The target was a DUF59 domain-containing protein from Alphaproteobacteria.

Target sequence: MAQRQVEAIVAAIADIYGAPNESGMLCCTLEAVNAGGTDVSIQVMADSINISPYPYSEEPLTRLELSGALEELEDMELELVDWDANAFATVGTAGNEPVDVARLVDETFTKVLGCDAGYDPRATTEDLG

Starting antibody Fv, numbered sequentially along each chain: VH: QVQLQQSGPGLVKPSQTLSLTCGISGDSVDSKRSAWNWLRQSPSRGLEWLGRTYYRKRWHNDYAVSMKSRITINPDTSRNQFSLQLNSVTPEDTAVYYCARAYLSVGDVSQNFIEVWGRGTLVTVSS VL: QSVLTQPPSASGTPGQRVTISCSGSSSDDDIIGVNWYQQVPGKPPKLLIYYNMLRHSGVSDRFSGSKSGTSASLAISGLQSEDEADYYCEAWDTSNGDAVFGGGTKLTVL

Predicted complex (target, then binder):
């Protein structure tokens, strides 16, 4: 269920937004396998997420809008940071509550990366410093 | 920083309407990220959520199931405040009443993280 | 109809770890994103933990939250005398569109 995924994602990324990440260098990589059998991932950092692979030629914020991933995320403040068509997309999330970032991540897995509603995100946290 | 200032009478007679007002500073009552809540607390009933109002494309109200028949919460954008009216009060409505600001999360799940609380107003319902 | 049940009291000595439970109905999928509040006598409640385990800004890391199945927990490590207060859990009832509070737990520091 979507709520179970969101709860799991919140638990996985909580340290990104708390005291353990005082340096700002923690990264949580969430991995899944989509309906087509492709490995997909979203990395969460304090001020951004990185979507890999990003299998589109459209600008990432436009793609998020067209997919409907932003439909329920009323006026989230997002910034395009960097991207490369058919490779990756990095979207700035600074100023958003962790639960809202988690919902964006869940919506991106299902609506942009093609995961089924029951997908199982697996989390690994590392210090990039 | 958001601050809340409550006003309203502390004594109300049975069968009358309880009316309270909460002024807001540091935020706007029509902020998309905020929900404006009323709660109350009494020794016999503990802490009870009464309802909220918030603006997302239009004004929305959610009221506790137990209160729906008697409660109205109204925003006032010109004064940057919101009010509680509770009709037909009885002595069981005697409580400390709080107004509060909650962060209103996104998505299809209504979350209500009540971050800022008013100081409370004791309202006594007695002859 | 969601009901949140807390023990009416809890106690501990300085330096100990104390947990306070918050249990929903047997159908646990309706309890999503449990919030925890501290209330010192004479003051309004203060948000400690939201969405099961996220710590609100300025709250000591001695406070932590968790959820498993139908049950949520607030833990206080390194107990101090200023932790003596009432603690409430709260969750949104999506079926009714209202917020539900637990009955509160009075924590005594011995």

All structures and binding changes described here were predicted by computation, not observed in experiments.

## Candidate 1

The binder was altered by heavy Q111D and light I31L, and its predicted grip on the target was tightened relative to the starting design. In CDR-H3, heavy Q111 had only grazed target R103, whereas the negatively charged aspartate formed a salt bridge with it. Light residue 31, in CDR-L1, remained in marginal contact with target E7. Elsewhere, heavy K32 and R33 released target D75, and the lysine hydrogen-bonded to the backbone of target E74 instead. The new charge pair was the likeliest source of the gain, although neither swap was tested alone. This candidate became the reference, the design on which further swaps were made.

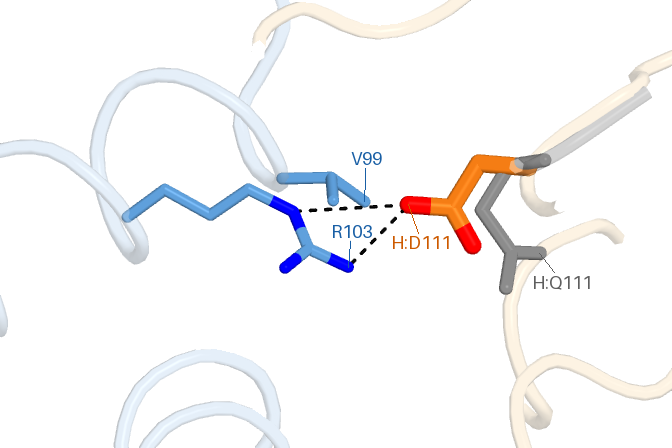
Heavy Q111D is shown beside target V99 and R103, with the old side chain gray, the new one orange and target residues blue. Each close-up shows one of several predicted models, with close polar atoms joined by dashes; a bond that most other predictions lack is treated as absent in the text.

## Candidate 2

The computed outcome of light M53L and H56P was a more stable complex. Both positions lay in CDR-L2. Leucine rested against target A11 and A14 as methionine had, and light residue 56 made no lasting target contact in either form. The contacts did not explain the gain, though less flexible residues may have steadied the loop. Both swaps were carried forward.

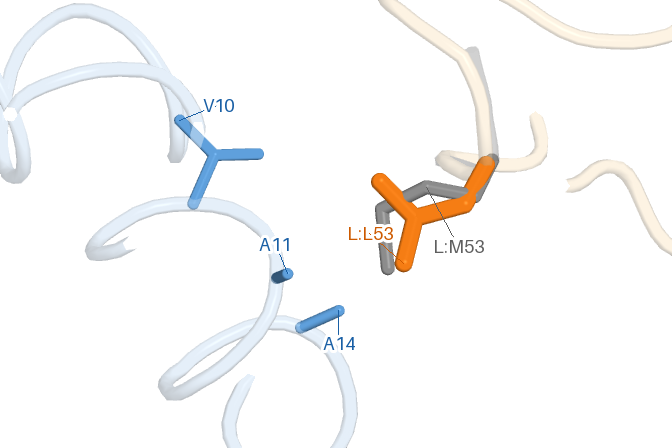
Light M53L is shown with target V10, A11 and A14.

## Candidate 3

With heavy Y103L and light Y51I, predicted binding worsened greatly. In the reference, heavy Y103 of CDR-H3 lay against target E97 and hydrogen-bonded to target D100, while light Y51 of CDR-L2 covered target E7, V10 and V99. The candidate could not be placed reliably on the target, so its contacts were unknown. Branched aliphatic side chains may have been poor substitutes for one or both flat rings. The reference was retained.

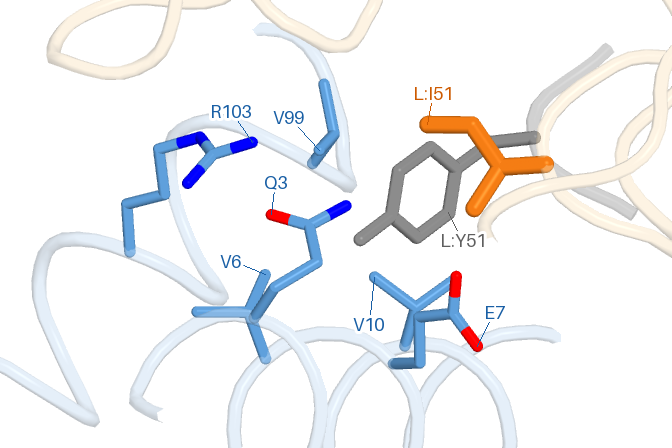
Light Y51I is shown with target residues including E7, V10 and V99.

## Candidate 4

After heavy K32T and A35G together with light I32A and G33P, modelled affinity improved. In CDR-L1, light A32 largely gave up the isoleucine's packing against target Q3 and E7, and light P33 took it over. Proline may also have stiffened the loop against this helix.

In CDR-H1, heavy T32 lost the lysine's bond to the target E74 backbone and only brushed target D75, while heavy residue 35 still had no steady contact. Heavy R33 regained its hydrogen bond to the target D75 backbone, heavy K57 formed a salt bridge with target E74, and heavy S105 hydrogen-bonded to target R103. Packing was lost between heavy R56 and target E74, and between light L53 and target A14. No single swap could be credited, and all four entered the reference.

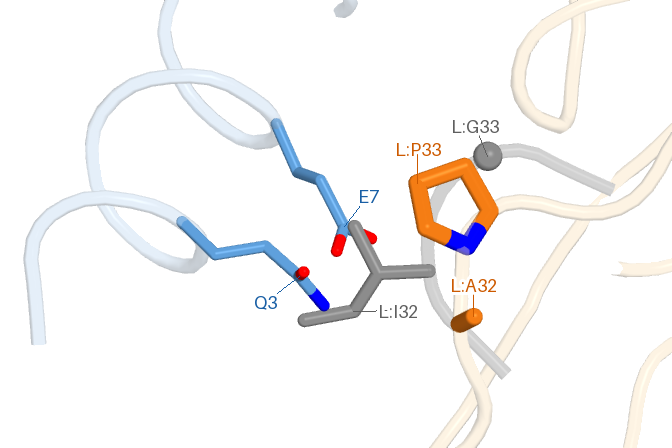
Light G33P and I32A are shown with target Q3 and E7.

## Candidate 5

Heavy R33K and F113W with light G97N, set against the reference, gave stronger predicted binding. In CDR-H3, heavy F113 had packed against target V99, and the larger tryptophan ring reached target E97 as well. Light Y50 also settled against target E97, and light L53 recovered target A14. Heavy K33 lost the arginine's hydrogen bond to the target D75 backbone, and heavy D108 lost a salt bridge with target R103. Light residue 97, in CDR-L3, had no persistent contact before or after. The added packing plausibly outweighed the polar losses, and all three swaps were kept.

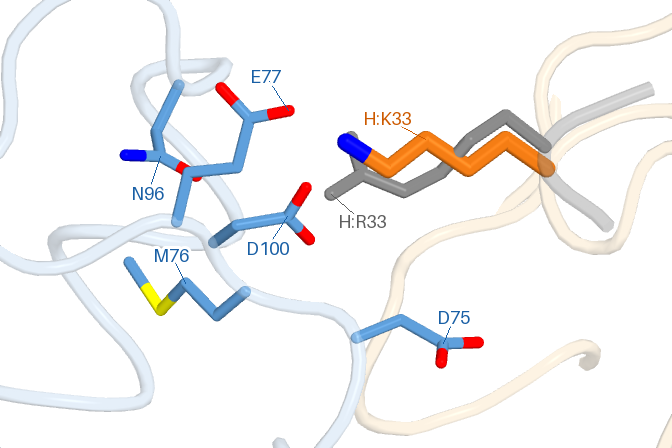
Heavy R33K is shown with target residues including D75, M76 and D100.

## Candidate 6

The light D30Y and Y51A candidate was predicted to bind far less strongly than the reference. Light Y30 exchanged the aspartate's salt bridge with target R4 for packing against target R4 and E7 and a hydrogen bond to the latter. Light A51 scarcely reached target V10 and V99, which the tyrosine had covered. Light P33 and Y50 also lost their packing against target Q3 and E97, respectively. Uncovering the hydrophobic valines was probably the main cost. Neither swap was kept.

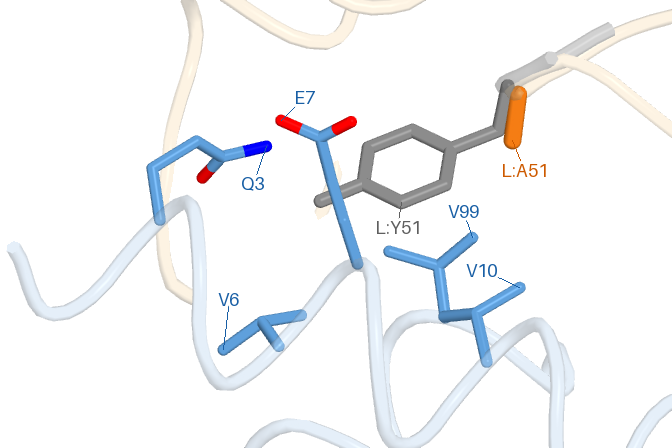
Light Y51A is shown with target Q3, V6, E7, V10 and V99.

## Candidate 7

Heavy Y103H and light Y50N were introduced, and the binder's modelled grip loosened. Heavy H103 stayed against target E97 but lacked the hydrogen bond to target D100. At framework position light 50, the shorter asparagine lost both the tyrosine's hydrogen bond and its packing with target E97. Heavy W113 also left that glutamate, and light L53 left target A14. New bonds from the heavy G107 backbone to target D100 and from heavy D108 to target R103 apparently did not offset the thinner cover around target E97. The reference stood.

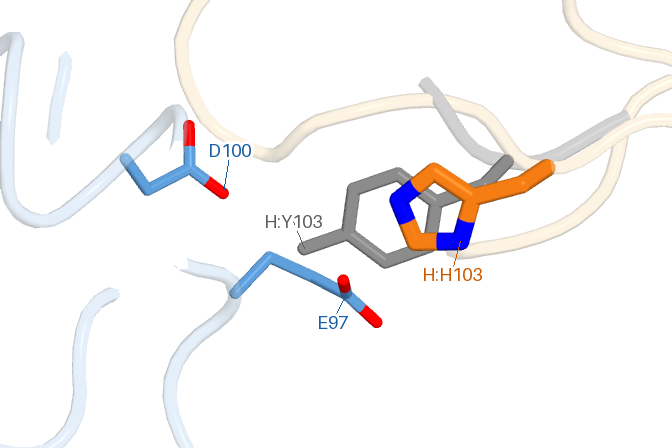
Heavy Y103H is shown with target E97 and D100.

## Candidate 8

The predicted outcome of heavy D108G with light P33L, Y51F and L54P was a greatly destabilized complex. No dependable bound arrangement emerged, so new contacts could not be assessed. In the reference, heavy D108 only skimmed target R103, but all three light residues packed against the target, with light L54 of CDR-L2 spanning target V10, A14 and P98. Proline there might have removed packing and distorted the loop, although the four effects were inseparable. The candidate was discarded.

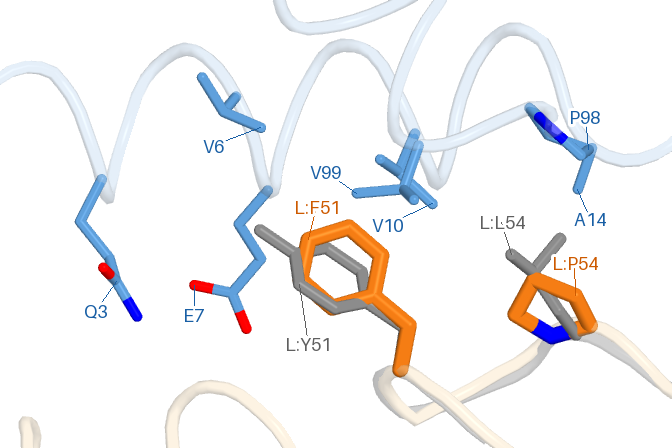
Light Y51F and L54P are shown with target residues including V10, A14, P98 and V99.

## Candidate 9

With heavy E115Q and light D30E, computed binding held about level. In CDR-H3, neutral heavy Q115 removed a negative charge close to target E97. Light E30 kept its charge but lost the aspartate's salt bridge with target R4. The relief and the loss may have cancelled, or neither mattered much. The reference was unchanged.

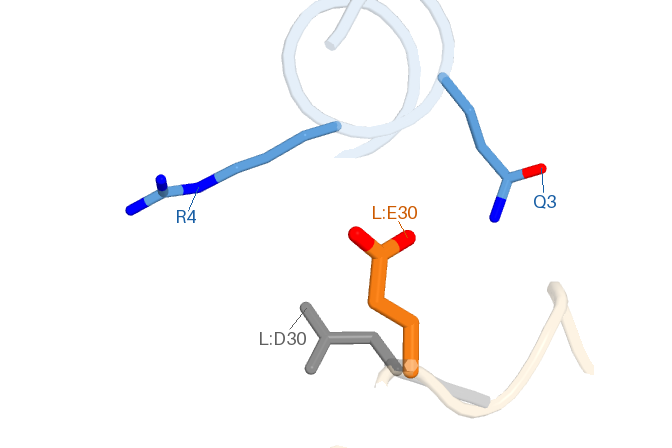
Light D30E is shown with target Q3 and R4.

## Candidate 10

After heavy Y103W and light L31V, P33N and Y50W, predicted affinity was sharply reduced. Heavy W103 lost steady contact with the target, and light W50 lay against target P98 and V99 instead of E97. Light N33 only grazed target Q3 and E7. Heavy W113 lost its packing with target V99, and heavy T32 lost a hydrogen bond to target D75.

The backbones of light V31 and heavy G107 gained hydrogen bonds to target Q3 and D100, respectively, and heavy E115 no longer sat close to the like-charged target E97. Even so, two bulky tryptophans may have disrupted the fit around that glutamate. None of the swaps was retained.

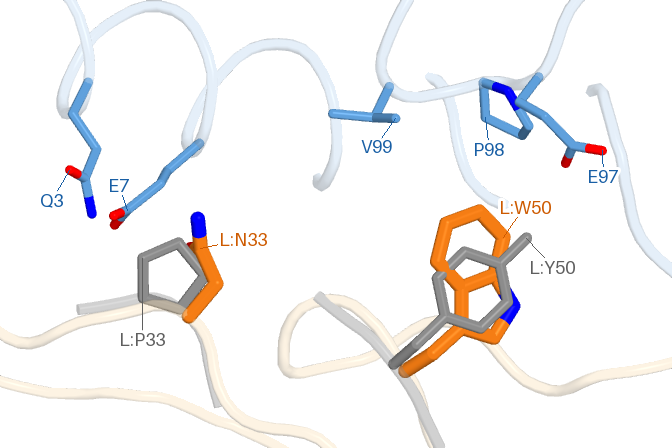
Light Y50W and P33N are shown with target Q3, E7, E97, P98 and V99.

## Candidate 11

Heavy Y103H with light N52H, compared with the reference, gave weaker modelled binding. Heavy H103 again kept target E97 while losing the bond to target D100. In CDR-L2, light H52 leaned on target E7 without the asparagine's hydrogen bond. Light D30 and P33 also lost their contacts with target R4 and Q3, respectively. Polar bonds lost without replacement could together account for the decline. The reference was kept.

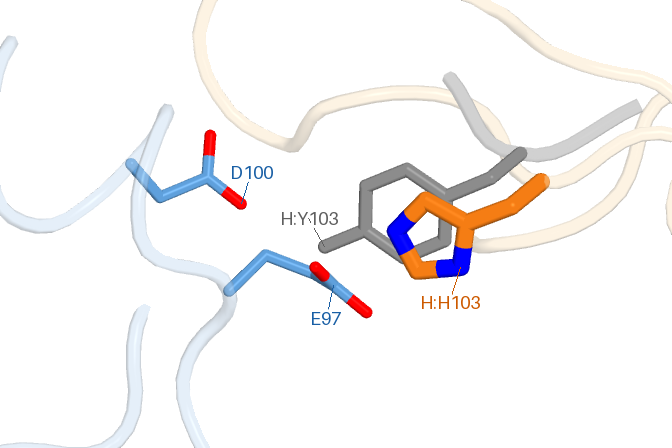
Heavy Y103H is shown beside target E97 and D100.

## Candidate 12

The heavy Y103K and light Y51F candidate was expected to bind about as strongly as the reference. Heavy K103 formed a salt bridge with target E97, perhaps compensating for the tyrosine's packing and hydrogen bond. Light F51 still covered target E7, V10 and V99 and added V6, suggesting that the ring mattered more than the hydroxyl and that this swap alone was unlikely to explain candidate 8. Light P33 and Y50 lost packing against target Q3 and E97, respectively. The swaps were not adopted.

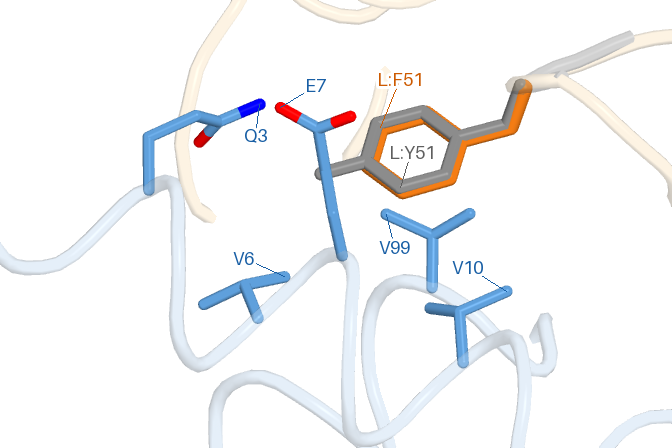
Light Y51F is shown with target Q3, V6, E7, V10 and V99.

## Candidate 13

The binder was altered by heavy S105W and V106E in CDR-H3, and its predicted grip loosened greatly. Heavy V106 had nestled among target L73, D75, M76 and D100, with a backbone hydrogen bond to the last. Glutamate held none of these contacts, plausibly because the partly hydrophobic, partly acidic site disfavored another negative charge. Heavy W105 traded the serine's hydrogen bond to target D100 for packing against target L73 and R103. Heavy W113 and light L53 also lost target E97 and A14, respectively. Both swaps were dropped.

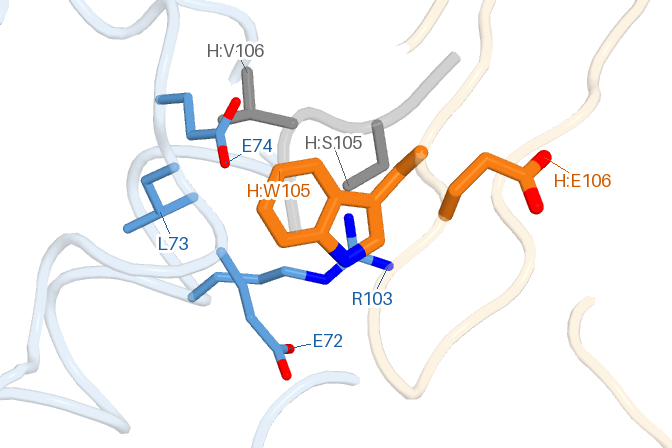
Heavy V106E and S105W are shown with target E72, L73, E74 and R103, with the old binder laid onto the new pose.

## Candidate 14

The computed outcome of light N52D and L53K was a less stable complex. Light D52 replaced a hydrogen-bond donor to target E7 with a like charge, which probably repelled it. Light K53 kept target A11 but lost A14. Light D61 gained contact with target A19, while light P33 lost target Q3. Either swap could have contributed, and the reference stood.

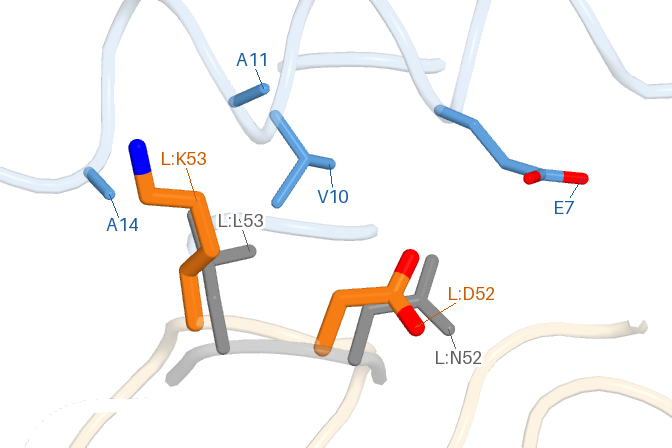
Light L53K and N52D are shown with target E7, V10, A11 and A14.

## Candidate 15

With light Y50H and L54K, predicted binding worsened severely. The candidate's position on the target was too uncertain to assign contacts. Histidine may have been too short to reproduce the tyrosine's bond to target E97, and lysine would have brought a charge to the nonpolar patch of target V10, A14 and P98 that leucine had covered. Neither swap was carried forward.

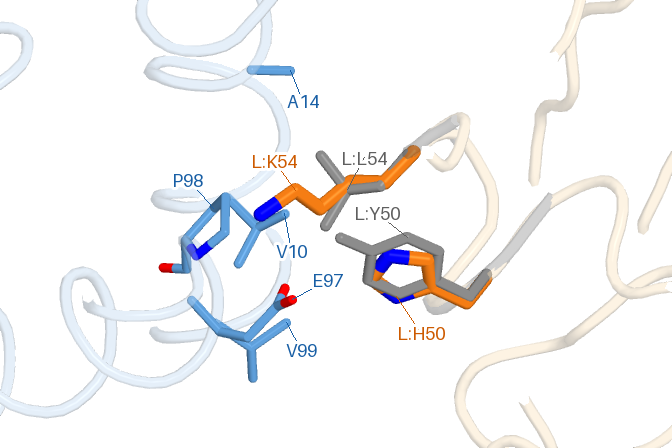
Light L54K and Y50H are shown with target V10, A14, E97, P98 and V99, with the candidate laid onto the reference pose.

## Final design and target preferences

Candidate 5, which included the swaps of candidates 1, 2 and 4, was the best overall and was predicted to bind far better than the starting design, with a confidently modelled interface.

Final sequence: VH: QVQLQQSGPGLVKPSQTLSLTCGISGDSVDSTKSGWNWLRQSPSRGLEWLGRTYYRKRWHNDYAVSMKSRITINPDTSRNQFSLQLNSVTPEDTAVYYCARAYLSVGDVSDNWIEVWGRGTLVTVSS VL: QSVLTQPPSASGTPGQRVTISCSGSSSDDDLAPVNWYQQVPGKPPKLLIYYNLLRPSGVSDRFSGSKSGTSASLAISGLQSEDEADYYCEAWDTSNNDAVFGGGTKLTVL

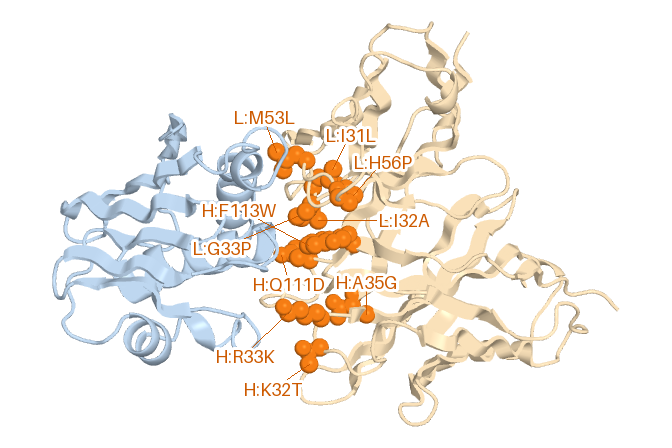
The whole final complex is shown with the target pale blue, the binder pale orange and side chains that differ from the start as orange spheres.

Because swaps were always combined, preferences at single positions remained inferences. Along the target helix spanning Q3 to A14 and the adjoining P98 and V99, the predictions favored nonpolar cover: proline at light 33, an aromatic ring at light 51, and leucines at light 53 and 54. Target E7 was best matched by a neutral hydrogen-bond donor at light 52, alongside the positive light K67.

Around target E97, they favored light Y50, heavy W113 and heavy Y103, with lysine a possible alternative at the last position. Small, polar heavy S105 and compact, hydrophobic heavy V106 engaged target D100, the valine also fitting the target's L73 to M76 loop, and acidic heavy D111 paired with target R103.

The predictions disfavored candidates that removed the ring at light 51, replaced light Y50, put leucine, histidine or tryptophan at heavy 103, put proline or lysine at light 54, or faced the target's carboxylates with an acidic side chain at light 52 or heavy 106.